A histidine on a helix, set among acidic residues and flanked by an arginine, marks this site on a stress responsive A/B barrel domain from Cytophagales. The binder is a nanobody. All structures and binding effects here are computed predictions and may be mistaken.

Target: MFVHHVFFWLKSPNDATVRAEFTKALQELVTISTIRQSHIGIPAATNRPVVDNTYAFSLLLMFDNKADHDDYQDDPDHHRFIERCSAWWERVQVYDAVETD

Starting nanobody: QVQLVETGGGLVQPGGSLRLSCAASGFTISEHVMGWARQVPGKGLEWVSYIFKKGELLYQDSVKGRFTISRDNAKSTVYLQMNSLKPEDTAVYYCATFEFDLLSPFIMKSWGQGTQVTVSS

The predicted pose of the binder on its target:
Amino acid sequence: MFVHHVFFWLKSPNDATVRAEFTKALQELVTISTIRQSHIGIPAATNRPVVDNTYAFSLLLMFDNKADHDDYQDDPDHHRFIERCSAWWERVQVYDAVETD
Amino acid sequence: QVQLVETGGGLVQPGGSLRLSCAASGFTISEHVMGWARQVPGKGLEWVSYIFKKGELLYQDSVKGRFTISRDNAKSTVYLQMNSLKPEDTAVYYCATFEFDLLSPFIMKSWGQGTQVTVSS
């Protein structure tokens, strides 16, 4: 299992039109066939000191293996997502993880 | 040794056609996103067209309907058919392998020397 977890900070995080369009783009992105499971989220209503709740969107993707993740990266719908959406974010953070032994 | 060699550029009048060829060696082209980028005078490098691993095609808006990308996996060759050429298509055209990153609109991993296309009356 390969986990690809992406956090997006938007240039205009309170713009309802941008947020609606970004959500729609994420919903289209998660239809890529090599994705086993997905979650599209916003910060939960939690604010303990260890919680980073400063991002606008969370995208969690699960793949069977690294090869399926690499195929996702090279998918035309992934490219379309970047072209459509990249002007809206000011920061992106990615965490890739695999299962422990 | 990865190598990409572009041919087929030249001088052509507006409305004319050219066919670019890209001979690839040292790797299997069907295992990569292949495509074309161009260096336009006075502008930066921009993508033109992609052919994805499973054969889907994508074109920059300014060339849609005029340019056609194709590949022949058996000959390890990528083509760009350019029709209805305009002066703004004047550029050095590069064949390349591509990746996509959230922080960069595209990354050229391997590319050739380029071939000059000049559209002028």

Numbering runs sequentially along each chain, without an antibody scheme. Changed residues are the nanobody's, and the residues they touch are the target's. Each design is compared with the parent, the best design so far, which stays until a replacement is named.

Q: In CDR2, Tyr50 rests on the target's His79. In CDR3, Leu102 nestles against Ile82, Trp89 and Val92, with a backbone hydrogen bond to Trp89. What do Tyr50Phe and Leu102His do?

A: The design is expected to be a weaker binder. It cannot be placed reliably, but polar histidine may suit that greasy patch poorly.

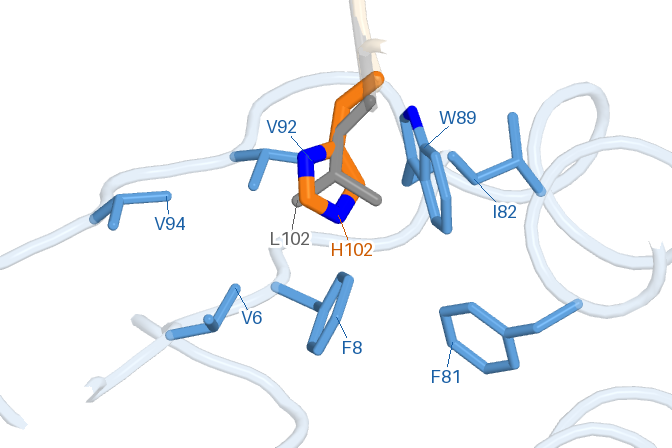
Leu102His near the target's Ile82, Trp89 and Val92, with the old side chain gray, the new orange and target residues blue. Only one of the repeated predictions is pictured each time, with dashes for its possible hydrogen bonds; only those that persist from model to model count as bonds in the text.

Q: Lys53 forms salt bridges with Asp71 and Asp74, Leu58 touches His79, and Phe98 grazes Asp74. How do Lys53Arg, Leu58Ile and Phe98Tyr fare?

A: A much weaker binder is expected, with no dependable binding geometry. All three changes are conservative, so shape may matter as much as chemical class.

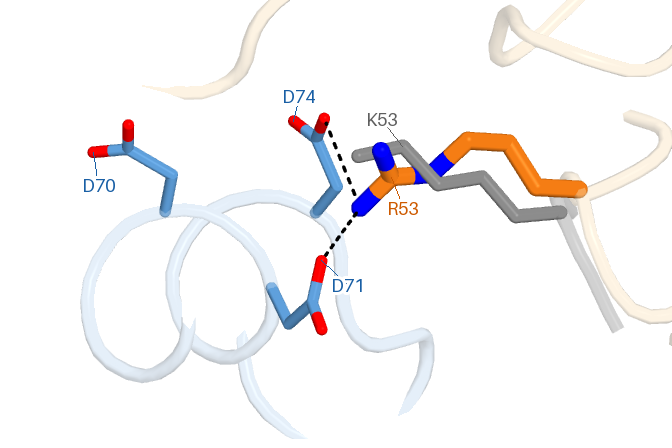
Lys53Arg beside the target's Asp70, Asp71 and Asp74.

Q: Phe52 covers Asp74, Asp75 and Pro76, Glu56 touches Pro76 and pairs with Arg80, and Phe100 meets His79. What follows from Phe52Met, Glu56Phe and Phe100Ile?

A: This is expected to be a far weaker binder. Its position is uncertain, though losing a charge pair and the ring against His79 could contribute.

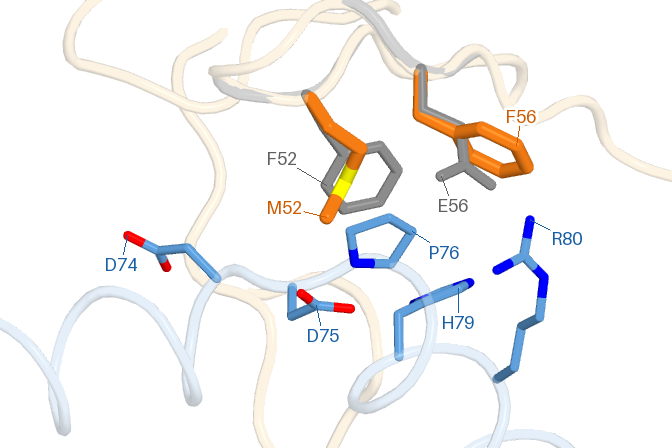
Phe52Met and Glu56Phe, laid onto the parent's pose, near the target's Pro76 and Arg80.

Q: Glu56 pairs with Arg80, while Asp101 only brushes Ile82. What about Glu56Asn with Asp101Pro?

A: Expect a much weaker binder. No clear arrangement emerges; asparagine cannot keep the salt bridge, and proline may distort CDR3.

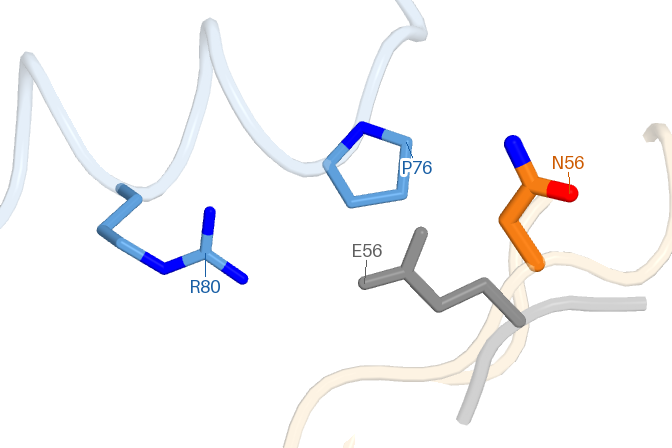
Glu56Asn near the target's Pro76 and Arg80.

Q: The same residues, beside Arg80 and Ile82, undergo Glu56Gln and Asp101Asn. What happens?

A: The expectation is a weaker binder, again without a trustworthy placement. These amides preserve shape, which suggests that at least one of the charges matters in this parent.

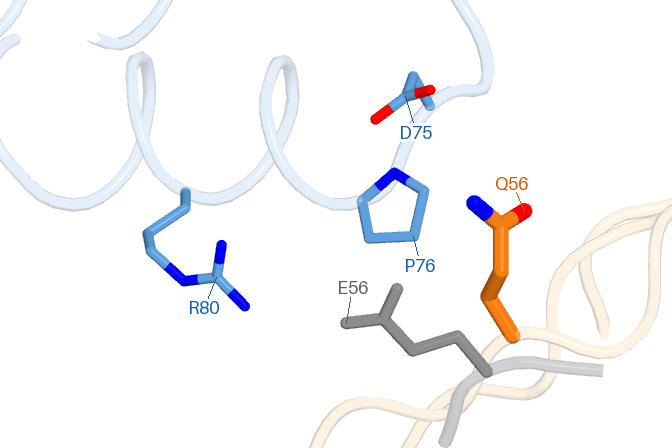
Glu56Gln near the target's Asp75, Pro76 and Arg80.

Q: Lys53 bridges Asp71 and Asp74, and Phe100 lies against His79. How do Lys53His and Phe100Tyr compare?

A: They are expected to make a far weaker binder. The contacts are unresolved, but histidine, shorter and mostly neutral, probably serves two aspartates poorly.

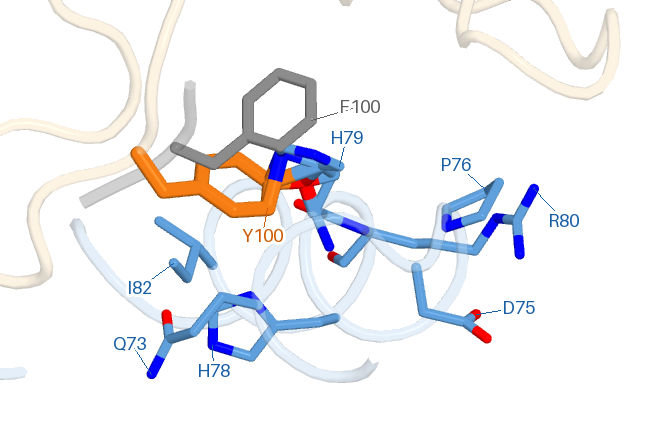
Phe100Tyr near the target's His78, His79 and Ile82.

Q: Glu31 in CDR1 and Phe106 in CDR3 make no lasting contact, and Asp101 skims Ile82. What comes of Glu31Lys, Asp101Asn and Phe106Asn?

A: A weaker binder is expected, with no settled position. The parent's contacts do not explain this.

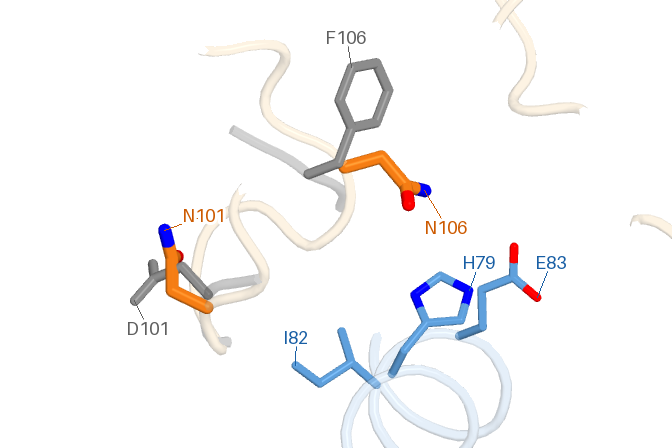
Asp101Asn and Phe106Asn with the target's His79, Ile82 and Glu83.

Q: Tyr50 and Leu58 both touch His79, and Leu102 sits against Ile82, Trp89 and Val92. What is the effect of Tyr50Asp, Leu58Phe and Leu102Ile?

A: The design is expected to be a much weaker binder and cannot be located with confidence. Aspartate removes a ring from His79, and isoleucine's earlier branch may fit the hydrophobic patch badly.

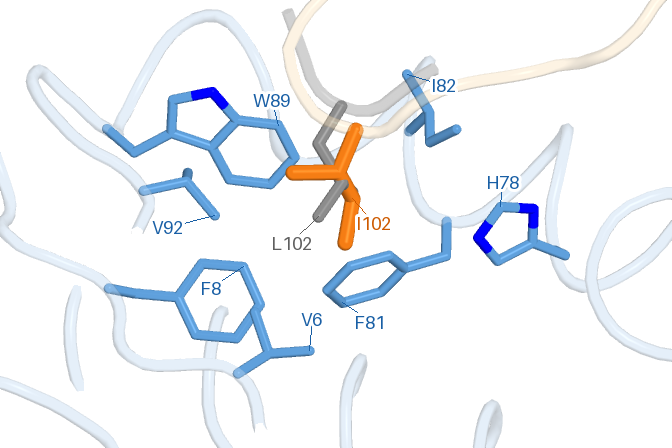
Leu102Ile near the target's Ile82, Trp89 and Val92.

Q: Starting again from Tyr50 and Leu58 against His79, what do Tyr50Phe and Leu58Glu give?

A: This is expected to be a far stronger binder, and it becomes the parent. Phe50 keeps a ring on His79. Glu58 hydrogen-bonds to His79 and takes over the Arg80 salt bridge from the nanobody's Glu56. An acid serving both neighbors plausibly suits this spot better than leucine, though the two changes are not separated.

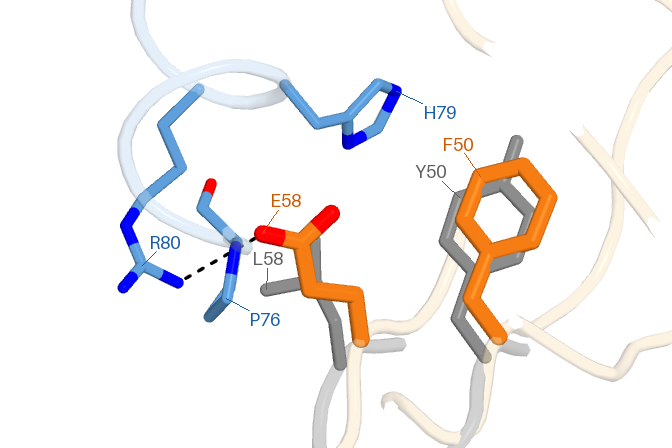
Leu58Glu and Tyr50Phe beside the target's Pro76, His79 and Arg80.

Q: Leu102 occupies the Trp89 patch, Leu103 has no regular partner, and Pro105 lightly touches His79 and Glu83. How do Leu102Val, Leu103Thr and Pro105Trp fare?

A: Expect a far weaker binder, whose placement is unreliable. Valine may fall short of the patch, and bulky tryptophan could reshape the loop.

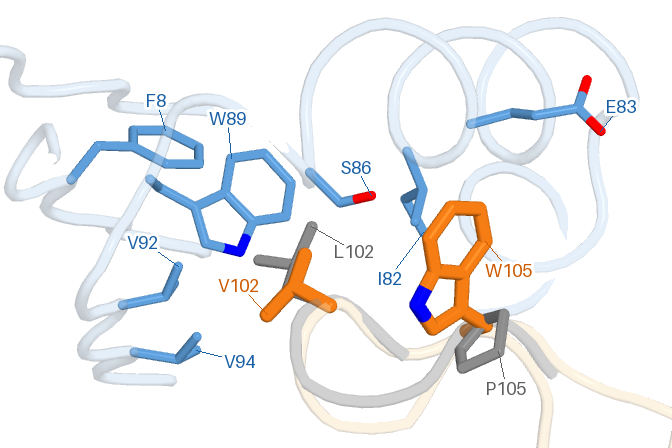
Leu102Val and Pro105Trp near the target's Ile82, Glu83 and Trp89.

Q: Phe50 leans on His79, and Leu103 has no consistent contact. What about Phe50Tyr with Leu103Ala?

A: The pair is expected to give a weaker binder. Tyr50 still meets His79 and Ala103 stays clear, but the nanobody's Glu58 loses its hydrogen bond to His79. The added hydroxyl may disturb that arrangement here.

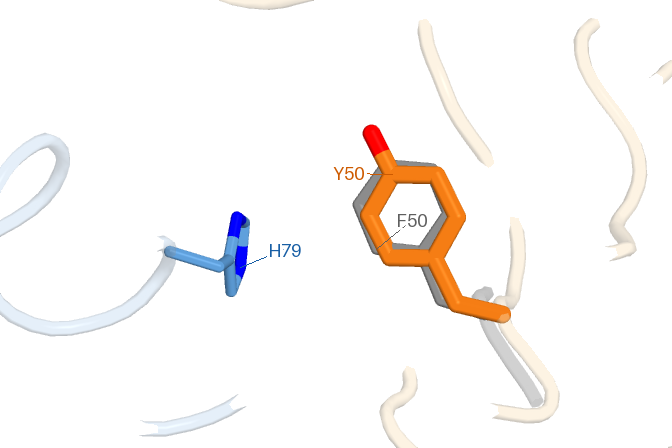
Phe50Tyr beside the target's His79.

Q: Phe52 spans Asp74 to Pro76, Lys53 pairs with Asp71 and Asp74, and Glu58 engages His79 and Arg80. What follows from Phe52His, Lys53Arg and Glu58Asp?

A: A much weaker binder is expected. His52 touches Pro76 and hydrogen-bonds to the Asp74 backbone, Arg53 keeps both salt bridges, and the nanobody's Phe100 gains contact with Asp74. Asp58 holds Arg80 but misses His79, perhaps being too short. With so much retained, the contacts hardly explain the size of the drop.

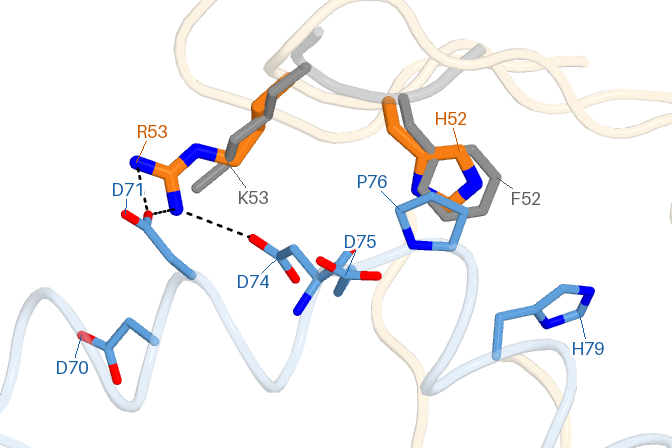
Phe52His and Lys53Arg near the target's Asp71, Asp74 and Pro76.

Q: Phe50 contacts His79, Lys53 holds Asp71 and Asp74, and Asp101 grazes Ile82. What do Phe50Tyr, Lys53Arg and Asp101Ser do?

A: The result is expected to be a far weaker binder, with uncertain geometry. Arginine's broad tip may suit the acidic pair less than lysine's, although it is never tested alone.

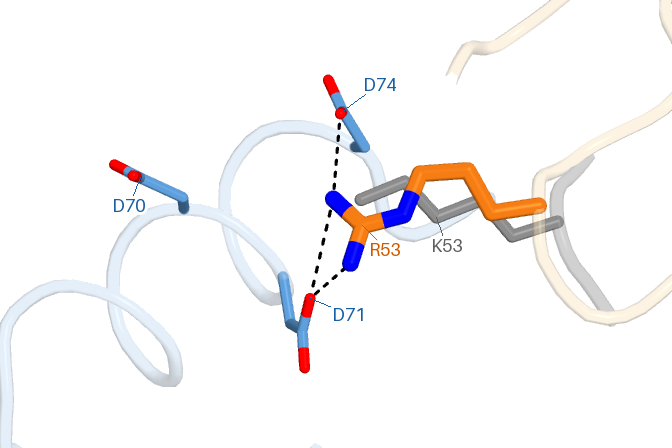
Lys53Arg with the target's Asp70, Asp71 and Asp74.

Q: Phe50 rests on His79, Phe52 covers Asp74 to Pro76, and Leu103 lacks a stable contact. How do Phe50Tyr, Phe52Gly and Leu103Ala compare?

A: This design is expected to be a stronger binder and becomes the parent. Gly52 and Ala103 make no lasting contact, while Tyr50 touches Pro76 and His79 and hydrogen-bonds to the latter. Elsewhere on the nanobody, Lys54 hydrogen-bonds to the target's Ser33, Glu58 reaches Pro76, and Glu56 sits near the like-charged Asp75. The Glu58 hydrogen bond to His79 and the Leu102 backbone bond to Trp89 are lost.

Only Phe52Gly separates this from the earlier Phe50Tyr and Leu103Ala design, so glycine makes the difference in that setting. Removing the ring may let CDR2 settle around Pro76.

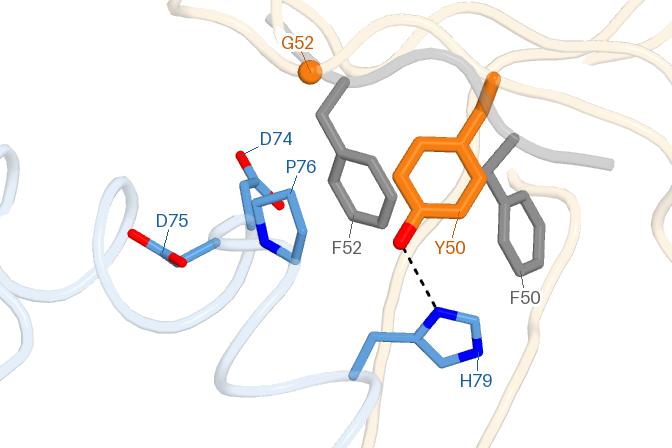
Phe52Gly and Phe50Tyr near the target's Asp74, Pro76 and His79.

Q: Leu57 has no regular partner, Glu58 touches Pro76 and pairs with Arg80, and Asp101 brushes Ile82. What comes of Leu57Ile, Glu58Ile and Asp101Ser?

A: The expectation is a much weaker binder, without a dependable placement. Isoleucine cannot pair with Arg80, a likely cost.

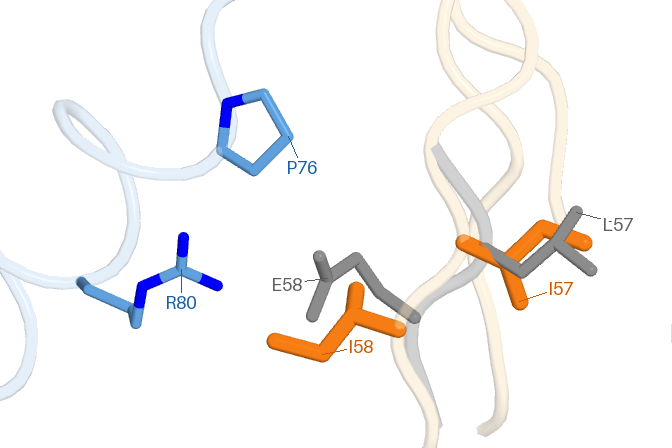
Glu58Ile and Leu57Ile, laid onto the parent's pose, near the target's Pro76 and Arg80.

Q: Glu58 meets Pro76 and Arg80, and Phe100 lies against Asp74 and His79. What about Glu58Val with Phe100Tyr?

A: It is expected to be a far weaker binder. The contacts are unclear, but valine forfeits the salt bridge and tyrosine's hydroxyl may crowd the interface.

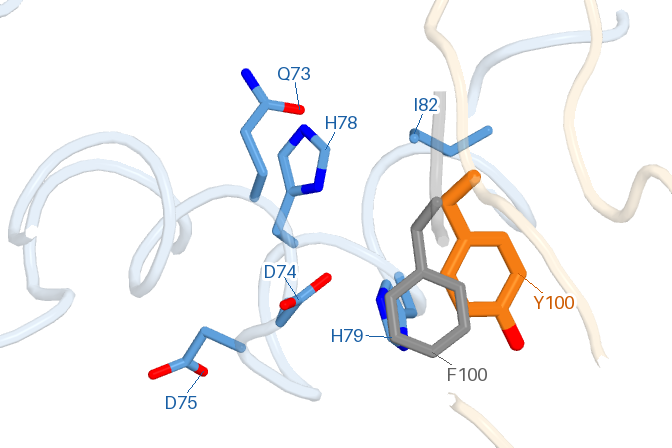
Phe100Tyr near the target's Asp74, His78 and His79.

Q: Glu56 touches Pro76 close to Asp75, Glu58 pairs with Arg80, and Phe100 meets Asp74 and His79. How do Glu56Met, Glu58Trp and Phe100Asn fare?

A: A much weaker binder is expected, with no reliable position. Any relief of repulsion from Asp75 is probably outweighed by losing both acids near Arg80 and a ring on His79.

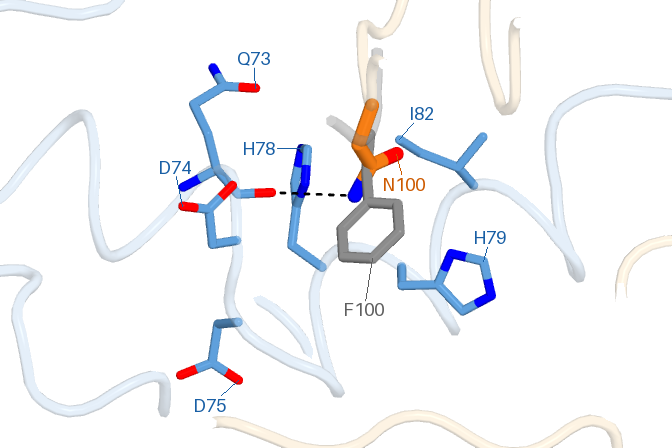
Phe100Asn near the target's Asp74, His78 and His79.

The best design overall carries Phe52Gly, Leu58Glu and Leu103Ala, with Tyr50 restored. Its interface is modelled with confidence, and it is expected to be a far stronger binder than the start.

Final nanobody: QVQLVETGGGLVQPGGSLRLSCAASGFTISEHVMGWARQVPGKGLEWVSYIGKKGELEYQDSVKGRFTISRDNAKSTVYLQMNSLKPEDTAVYYCATFEFDLASPFIMKSWGQGTQVTVSS

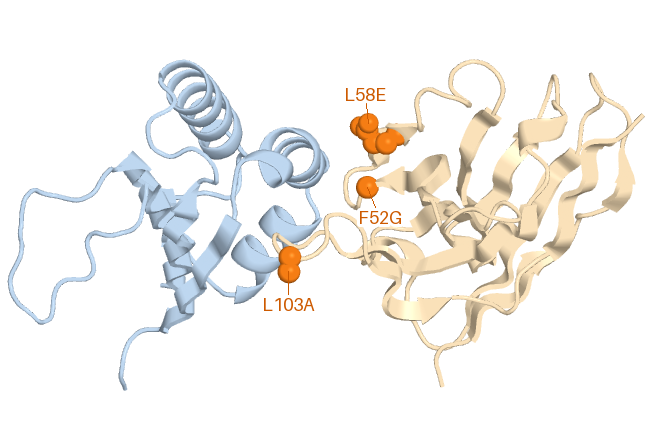
The final complex, target pale blue and nanobody pale orange, with side chains that differ from the start as orange spheres.

The predictions favor surrounding the target's His79 with aromatic rings, from the nanobody's Trp47, Tyr50 and Phe100, with Trp47 also hydrogen-bonding to the target's Glu83. They favor glutamate at position 58 for Arg80, lysine at 53 for Asp71 and Asp74, and leucine at 102 for the hydrophobic patch of Val6, Ile82, Trp89 and Val92. Tyrosine at 50 does best with glycine at 52.

They disfavor trading Glu58 for a hydrophobic residue or shorter acid, and replacing Lys53, Phe100 or Leu102, even with close relatives. Those changes always come with others, so each warning remains an inference.